# Designing a nanobody against an acidic helical surface

How does a small protein grip a surface crowded with negative charge? The target here is a DUF1493 domain-containing protein from *Pseudomonas*. The site in question lies mostly on helices and is rich in glutamates: Glu15, Glu22, Glu23, Glu54, Glu57 and Glu58. Among them sit two arginines, Arg47 and Arg59, the polar Gln51, and small greasy patches at Leu19, Ala55 and Phe60. A binder has to answer the charge without wasting the few places where packing is possible.

Target sequence: MKLATDLPDTPALRELLQLLHEEIGLPEHKTVSLKTSINLDLGCNGRDAQQLMEALEERFGLTLEDYDAYRYFQPAGHDPHLKRSAKGRESKVPLTIGMLYAAIVAQHWDTDSLEA

The binder is a nanobody, which meets its target mainly through three loops, CDR1, CDR2 and CDR3. Residues are numbered sequentially along each chain.

Starting nanobody sequence: QVQLVESGGGLVQAGGTLKLSCAASGSTSGILSMAWYRQAPGKQRELVASIFSSGTINYADSVKGRFTISKDNAENTLYLRMNSLKPEDTAVYYCKARDRRNGIPYSYWGQGTQVTVSS

Predicted structure:
């Protein structure tokens, strides 16, 4: 895994990158940055996405009350974070490493703030 | 396939100590993380503590400094040592494990063990 040279060097980001590597794997031959999307660039989806979000909750104590899996993924049918019907959402919003990092620092998910 | 069996629950007075165990059996070599959750009557299930295969540990704020999670890799057993117990710790405690087999992630739950803390 190669990291962009301007990434923040914080314990929280290092721990997030370690978790991402353990749970979904990070590319060996591409540079990873805060703008890298786990869904669109890395292809995380379905059960992998559900398990990643569970791991984030467990590792960081992150509150996912405002999180809607349909916004970012085609989730597994038993995903506990389904808030909307998927019928009206044809494309997915990029879910970036930067958004995950900001949610961890804030200790909660606020969709409007993270996507701003 | 992983089976989880909790034990060590019971009735204890406030200020007391209990040690919970969770024996993992089956195909345990692929476990990515294990955790303790609890559910009090009429409340949502909540995370108590987690341990990842990397050794990283997280605790809920309500139990920090009082509870200790640990894992014996040789015995495939997860522990929760609970000190300074309070009546609000009364709940059914569940063991959870997550693994990945053939590229597919799975979660497993035990049956739970009752902890009752009397005032």
């Amino acid at each position: 895994m190669k990291l962009a040279t301007d990434l923040p060097d914080t314990p929280a980001l290092r721990e997030l990158l370690q978790l991402l590597h353990e749970e979904i794997g990070l590319p060996e031959h591409k540079t990873v940055s805060l703008k890298t999307s786990i869904n669109l660039d890395l292809g995380c989806n379905g059960r992998d996405a559900q398990q990643l979000m569970e791991a984030l909750e467990e590792r960081f104590g992150l509150t996912l009350e405002d999180y809607d899996a349909y916004r970012y993924f085609q989730p597994a049918g038993h995903d506990p974070h389904l808030k909307r019907s998927a019928k009206g959402r044809e494309s997915k919003v990029p879910l970036t490493i930067g958004m995950l990092y900001a949610a961890i620092v804030a200790q909660h998910w606020d969709t409007d703030s993270l996507e701003a | 396939q992983v089976q989880l069996v909790e034990s060590g629950g019971g009735l204890v007075q406030a200020g007391g100590t209990l040690k919970l165990s969770c024996a993992a059996s089956g195909s345990t070599s692929g476990i990515l993380s294990m955790a303790w959750y609890r559910q009090a009557p009429g409340k949502q299930r909540e995370l108590v503590a987690s341990i990842f295969s990397s050794g990283t540990i997280n605790y809920a704020d309500s139990v920090k400094g009082r509870f200790t999670i640990s894992k014996d890799n040789a015995e495939n057993t997860l522990y929760l040592r609970m000190n300074s117990l309070k009546p609000e710790d009364t709940a059914v405690y569940y063991c959870k494990a997550r693994d990945r087999r053939n590229g597919i992630p799975y979660s497993y739950w035990g049956q739970g063990t009752q902890v009752t803390v009397s005032s």

Everything below, structures and outcomes alike, is computed; nothing has been measured in an assay. Each variant is compared with the running best, which at first is the starting nanobody.

## 1. A35D

What happens when the small Ala35 in CDR1, which just reaches the target's Glu58, becomes an aspartate? A35D is predicted to be strongly deleterious, and the running best stays as it is. The model no longer settles on a trustworthy placement, so there are no new contacts to read. A likely reason is charge: the mutation puts a negative side chain close to a glutamate.

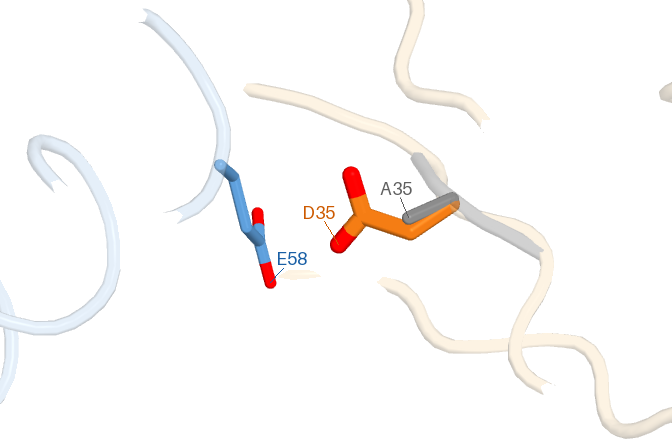
A35D laid onto the earlier design's pose, with the old side chain gray, the new one orange and the target's Glu58 blue. The close-ups each come from a single predicted structure, whose polar contacts are dashed; some don't hold up in repeat predictions, and the text doesn't count them.

## 2. S33T/F52L/N58Y

Can CDR1 and CDR2 be reshaped together, with a slightly larger Thr33, a non-aromatic Leu52 and a bulky Tyr58? This variant is predicted to be deleterious and is not kept. Phe52 packs on the target's Ala55, Glu58 and Arg59, while Leu52 keeps only Arg59. Asn58 gives up its side-chain hydrogen bond to the backbone of Glu58, and Tyr58 packs on Arg59, Phe60 and Gly61 instead. Thr33 changes little. The whole pose shifts, and Arg98 loses its salt bridge with Glu58. The lost polar and charged contacts may outweigh the new packing, but the three mutations cannot be separated.

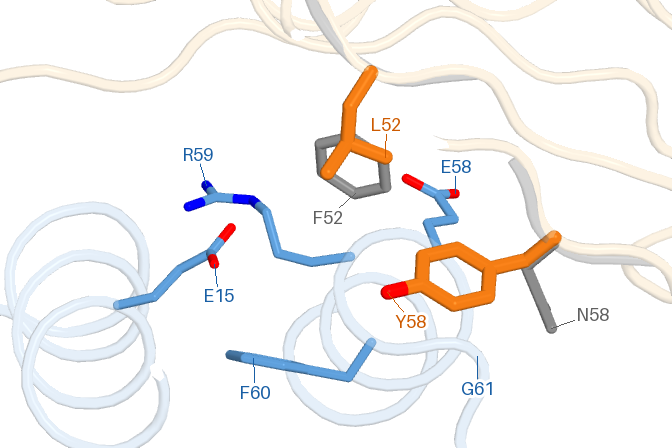
N58Y and F52L, with the old binder laid onto the new pose and the target's Glu15, Glu58, Arg59, Phe60 and Gly61 drawn.

## 3. T28I/R101I/N102L

Do residues that make no steady contact with the target matter? Here Thr28 in CDR1 and Arg101 and Asn102 in CDR3 all become greasy. The variant is predicted to be strongly deleterious, so the running best is unchanged. No reliable placement emerges, and the earlier contacts do not explain why, since none of the three residues was holding the target. Replacing three polar side chains with hydrophobic ones may disturb the loops themselves, but that remains a guess.

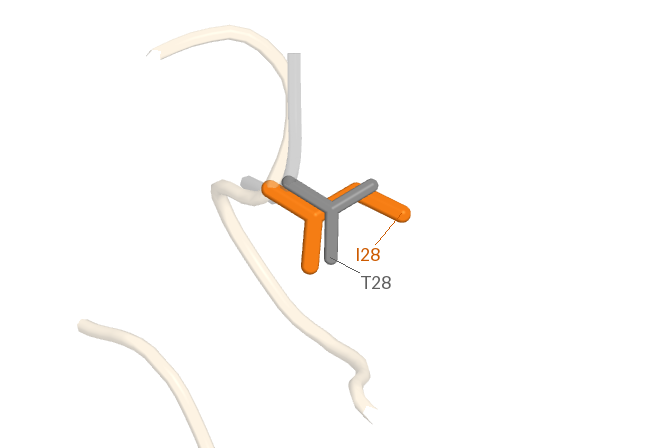
T28I laid onto the earlier design's pose, with no target residue close enough to be drawn.

## 4. L32R/T56Y/P105A

What if CDR1 gains a positive charge, CDR2 an aromatic ring, and CDR3 loses a proline? This variant is predicted to be beneficial, and all three mutations are carried forward. Leu32 merely grazes the target's Glu23, whereas Arg32 uses its side chain to hydrogen-bond the backbone of Glu22. Thr56 trades a hydrogen bond to Glu15 for Tyr56's packing on Glu15 and Arg59. At 105 contacts are lost: Pro105 has a backbone hydrogen bond to Arg47 and packs on Arg47, Asp48 and Gln51, while Ala105 packs on Gln51 alone. Ser33 also gains a hydrogen bond to Glu58. A positive charge suits this acidic surface, though the gain belongs to the set, not to any one member.

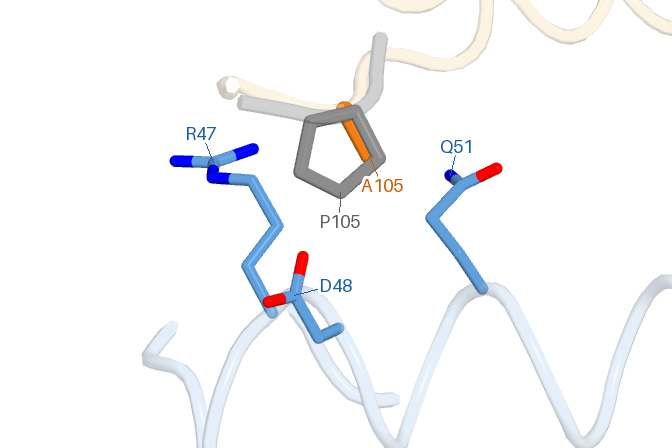
P105A, with the target's Arg47, Asp48 and Gln51 drawn.

## 5. N58S

Does Asn58 in CDR2 need its full length, or will a shorter polar side chain do? Tested alone, N58S is predicted to be deleterious, and Asn58 stays. Its side chain hydrogen-bonds the backbone of the target's Glu58 and packs on Arg59; Ser58 keeps the packing but loses the hydrogen bond. Phe52 picks up packing on Leu19, which evidently does not compensate. Serine is probably too short to make the same bond.

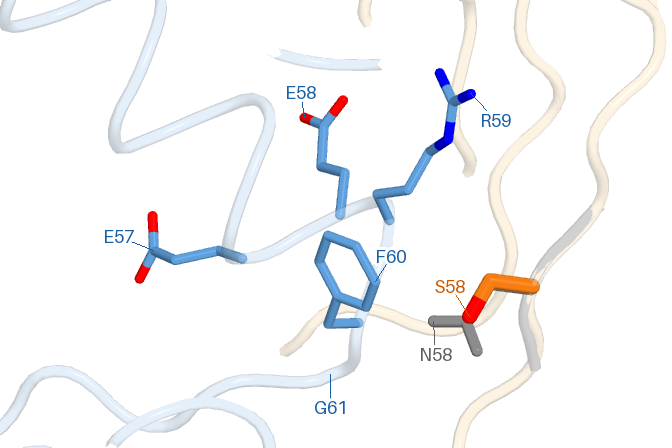
N58S, with the target's Glu57, Glu58, Arg59, Phe60 and Gly61 drawn.

## 6. Y106G

Is the large Tyr106 in CDR3 useful, given that it only skims the target's Arg47 and Gln51? Replacing it with glycine is predicted to be beneficial, and Y106G joins the running best. Gly106 forms a hydrogen bond from its own backbone to Gln51. Elsewhere, Arg32 now hydrogen-bonds the backbone of Glu23 and packs on that residue, and Phe52 packs on Leu19. Removing a bulky side chain may let the loop sit closer to the target.

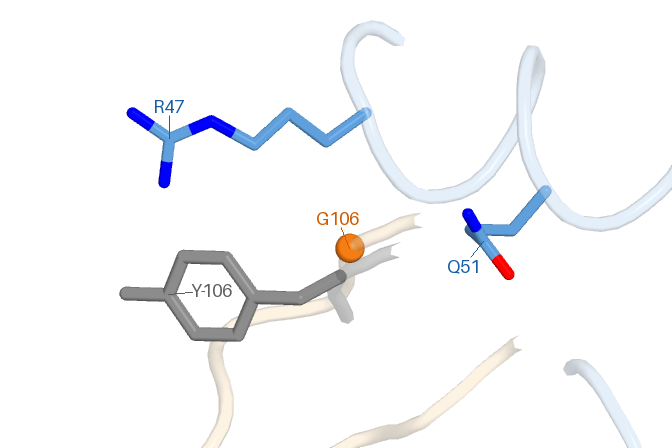
Y106G, with the target's Arg47 and Gln51 drawn.

## 7. S54W

Could a large aromatic at position 54 in CDR2 find something to pack against? Ser54 lies at the edge of contact with the target's Glu22 and Arg59. S54W is predicted to be strongly deleterious, and Ser54 is retained. The model finds no placement it can trust, so the fate of the ring is unknown. Tryptophan's size is the plainest suspect in a spot that holds a small residue.

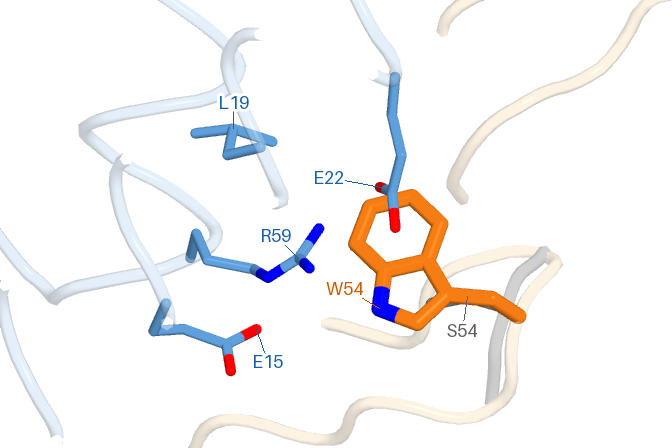
S54W laid onto the earlier design's pose, with the target's Glu15, Leu19, Glu22 and Arg59 drawn.

## 8. F52N/S54H/R98K

What if CDR2 becomes more polar while Arg98 in CDR3 gives way to another positive residue? The combination is predicted to be strongly deleterious and is dropped. In the running best, Phe52 packs on the target's Leu19, Ala55, Glu58 and Arg59. Arg98 has salt bridges with Glu23 and Glu58, a hydrogen bond to Gln51, and packing on Gln51, Glu54 and Ala55. None of this can be traced in the variant, whose pose is unreliable. Losing the aromatic ring may contribute, but the test does not show whether lysine at 98 is harmful by itself.

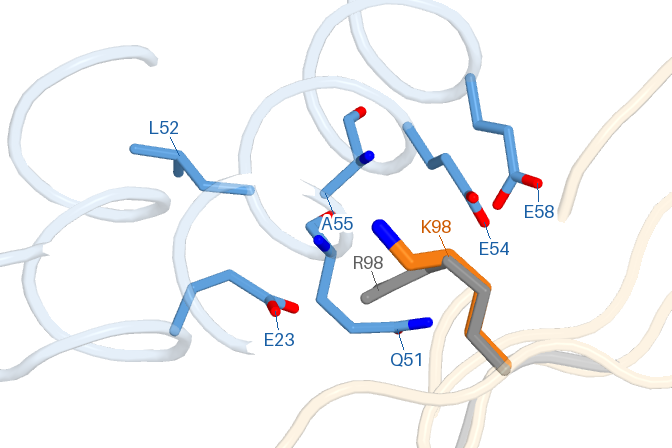
R98K laid onto the earlier design's pose, with the target's Glu23, Gln51, Leu52, Glu54, Ala55 and Glu58 drawn.

## 9. R32N/Y56P/G106Y

Can Arg32 become neutral and Tyr56 a proline while tyrosine returns at 106? Predicted to be deleterious, this variant leaves the running best in place. Arg32's salt bridge with the target's Glu23 disappears, although Asn32 still hydrogen-bonds that residue. Pro56 packs on Arg59 but no longer on Glu15. Tyr106 packs on Arg47, and the backbone hydrogen bond from position 106 to Gln51 is gone. Ser54 gains a hydrogen bond to Glu22 and Tyr37 packs on Glu58, without rescuing the result. Lost charge pairing is a reasonable partial explanation; the mutations' shares stay unknown.

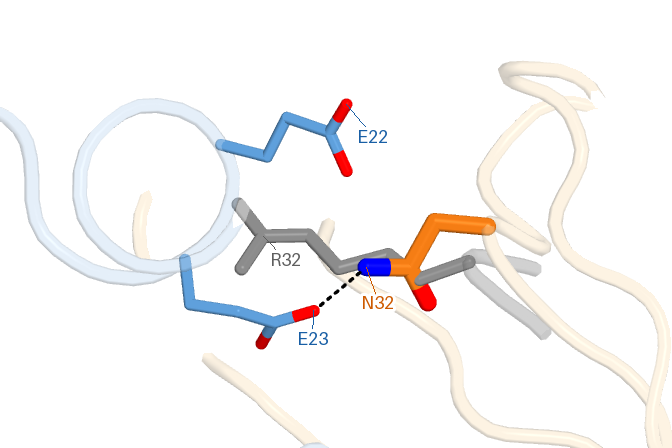
R32N, with the target's Glu22 and Glu23 drawn.

## 10. R32Y/K96Q/S107R

What follows if two positive residues become neutral and a new positive one appears at 107? This variant is predicted to be strongly deleterious and goes no further. At stake are Arg32's contacts with the target's Glu23, the salt bridges from Lys96 to Glu54 and Glu58, and the hydrogen bonds from Ser107 to Gln51 and Glu54. With no dependable pose, their individual fates cannot be read. The result fits a need for positive charge at 32 or 96, but Arg107 shows that adding charge elsewhere does not guarantee a replacement.

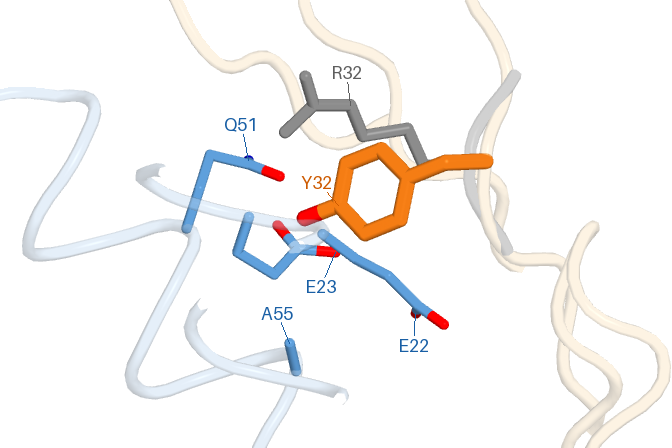
R32Y laid onto the earlier design's pose, with the target's Glu22, Glu23, Gln51 and Ala55 drawn.

## 11. R98Q

Is it the charge of Arg98 that counts, or would a long polar side chain serve? R98Q, made alone, is predicted to be strongly deleterious, so Arg98 remains. Glutamine can hydrogen-bond, but it is neutral and cannot form Arg98's salt bridges with the target's Glu23 and Glu58. That missing charge is the likeliest reason, even though the variant's own pose is too uncertain to confirm it.

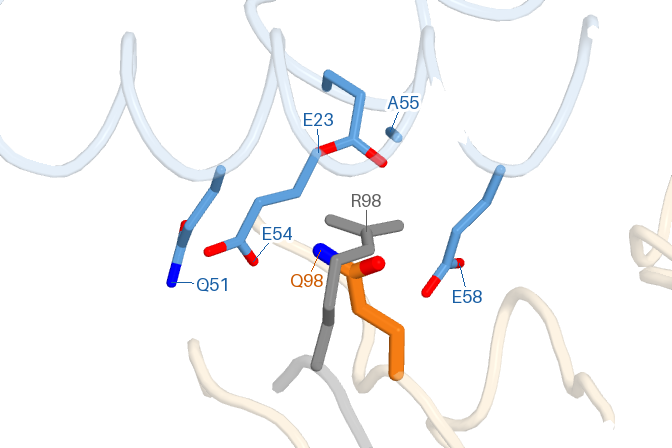
R98Q, with the target's Glu23, Gln51, Glu54, Ala55 and Glu58 drawn.

## 12. S54K

If the surface is acidic, does another lysine in CDR2 help? S54K is predicted to be deleterious, and the running best keeps Ser54. Lys54 does form a salt bridge with the target's Glu22 and packs on it. Meanwhile, Arg32 loses its hydrogen bond to the backbone of Glu23 and its packing there, and Phe52 loses Leu19. The new charge pair seems to come at the expense of contacts already in place.

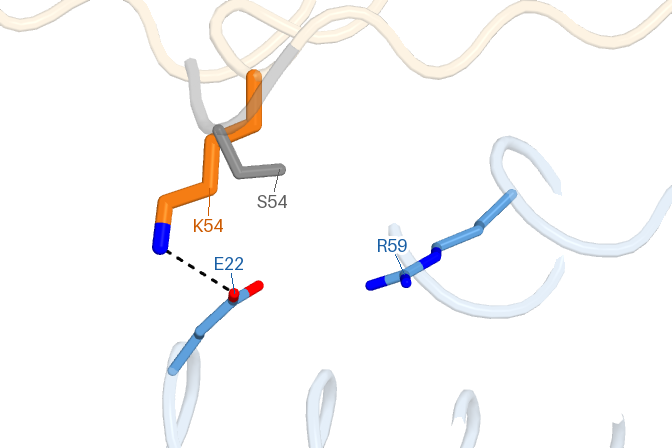
S54K, with the target's Glu22 and Arg59 drawn.

## 13. R32K

Does CDR1 need arginine specifically at position 32, or just a positive side chain? R32K is predicted to be neutral, and Arg32 stays in the running best. Arg32 contacts the target's Glu23 through a salt bridge, packing and a hydrogen bond to its backbone; Lys32 instead hydrogen-bonds the backbone of Glu22. Keeping the positive charge may be enough here, even though the precise contacts differ.

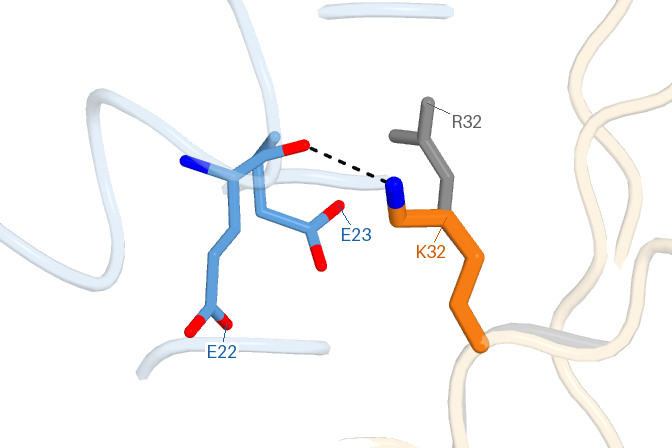
R32K, with the target's Glu22 and Glu23 drawn.

## 14. R98G

What if position 98 in CDR3 has no side chain to offer at all? R98G is predicted to be strongly deleterious, and Arg98 is kept. Glycine cannot supply the salt bridges with the target's Glu23 and Glu58, the side-chain contacts with Gln51, or the packing on Glu54 and Ala55. No credible pose replaces them. Loss of both charge and bulk is the simplest reading.

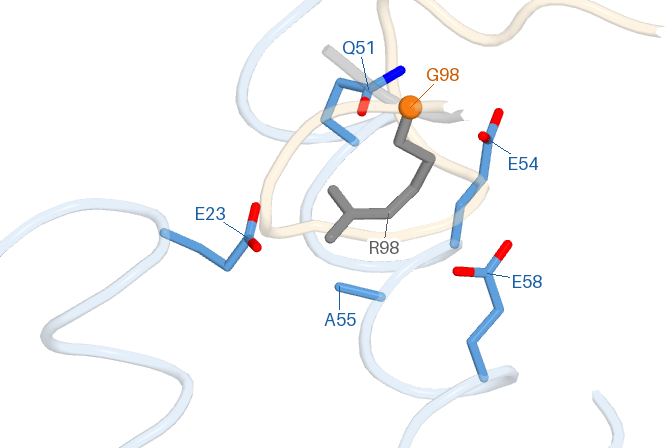
R98G laid onto the earlier design's pose, with the target's Glu23, Gln51, Glu54, Ala55 and Glu58 drawn.

## 15. K96H

Can histidine stand in for Lys96 in CDR3? K96H is predicted to be strongly deleterious, leaving Lys96 in place. Lys96 has salt bridges with the target's Glu54 and Glu58, and the model offers no reliable arrangement for His96. Histidine is shorter and usually mostly uncharged at neutral pH, so it is probably a poor substitute between two glutamates.

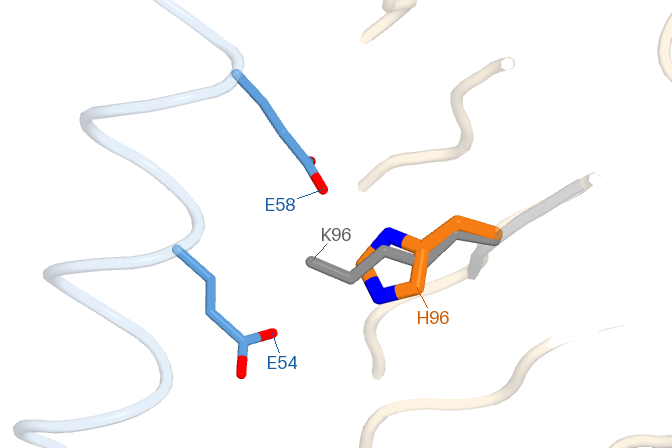
K96H laid onto the earlier design's pose, with the target's Glu54 and Glu58 drawn.

## 16. D99L

Does it matter that Asp99 in CDR3, barely within reach of the target's Gln51, is negatively charged? D99L is predicted to be neutral, and the running best does not change. Leu99 makes no steady contact with the target, and Gly106 loses its backbone hydrogen bond to Gln51. Position 99 probably lies too far out for its side chain to count for much.

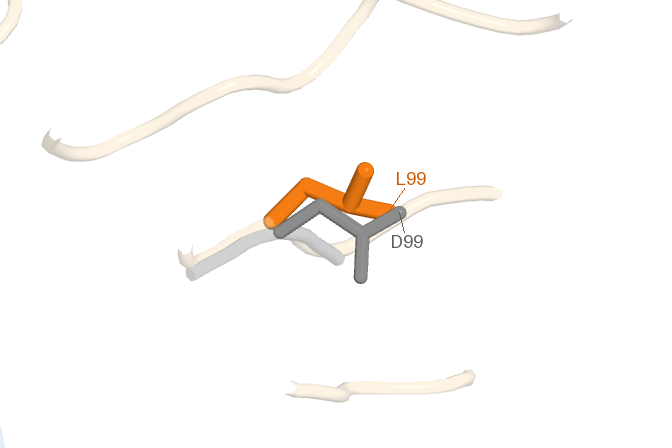
D99L, with no target residue close enough to be drawn.

## 17. S50T/Y56S/A105V

Can three modest changes in size tune CDR2 and CDR3? Together they are predicted to be deleterious, so none is adopted. Thr50 still packs on the target's Glu58 but loses Ser50's hydrogen bond to its backbone. Ser56 hydrogen-bonds Glu15 and Arg59, yet gives up Tyr56's packing on Glu15. Val105 adds packing on Arg47, and Ser54 gains a hydrogen bond to Glu22. Gly106 loses its hydrogen bond to Gln51, as it does in the neutral D99L, so that loss alone is a weak explanation. The lost contacts at 50 and 56 may matter more, but nothing here separates them.

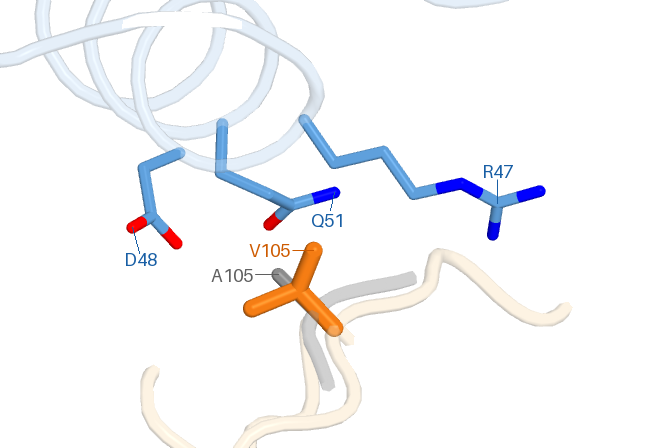
A105V, with the target's Arg47, Asp48 and Gln51 drawn.

## The overall best

The best design carries L32R/T56Y/P105A and Y106G, and is predicted to be strongly beneficial relative to the starting nanobody.

Final nanobody sequence: QVQLVESGGGLVQAGGTLKLSCAASGSTSGIRSMAWYRQAPGKQRELVASIFSSGYINYADSVKGRFTISKDNAENTLYLRMNSLKPEDTAVYYCKARDRRNGIAGSYWGQGTQVTVSS

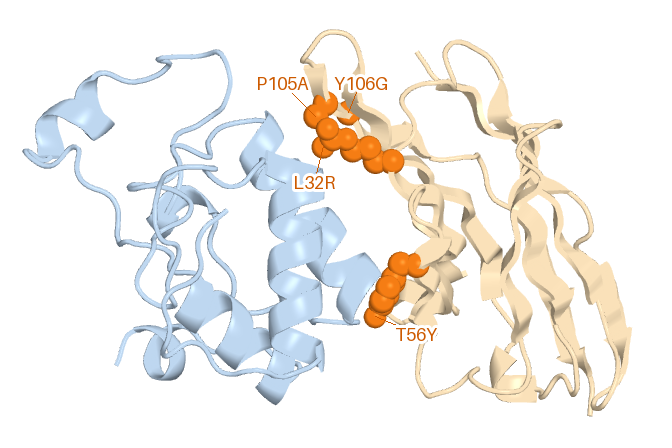
The whole final complex, with the target pale blue, the binder pale orange, and the side chains that differ from the start as orange spheres.

## What this target wants from a binder

The predictions favor positive charge placed precisely among the target's glutamates. Arg98 is the clearest case: glutamine and glycine, each tested alone, are both strongly deleterious. Lysine there was tried only alongside other changes, so it remains open. Lys96 should also stay, since histidine alone fails badly. At position 32, arginine and lysine look interchangeable, while the neutral residues tried there appeared only in losing combinations.

Polar reach matters too. Asn58 is favored over serine, apparently for its hydrogen bond to the backbone of Glu58. Ser50 makes a similar bond and is worth keeping, though its replacement was never isolated. Phe52 offers packing on Leu19, Ala55 and Arg59; both of its replacements did poorly, but in company.

Small residues suit positions 54 and 106. Tryptophan and lysine at 54 each do harm alone, and glycine at 106 helps alone. Tyr56 and Ala105 belong to a successful set, but their separate worth is unproven. Position 99 appears tolerant.

What to avoid, on these predictions, is negative charge near Glu58, as in A35D, and extra bulk or charge that disturbs contacts already made. Even residues that do not touch the target deserve caution, as T28I/R101I/N102L suggests.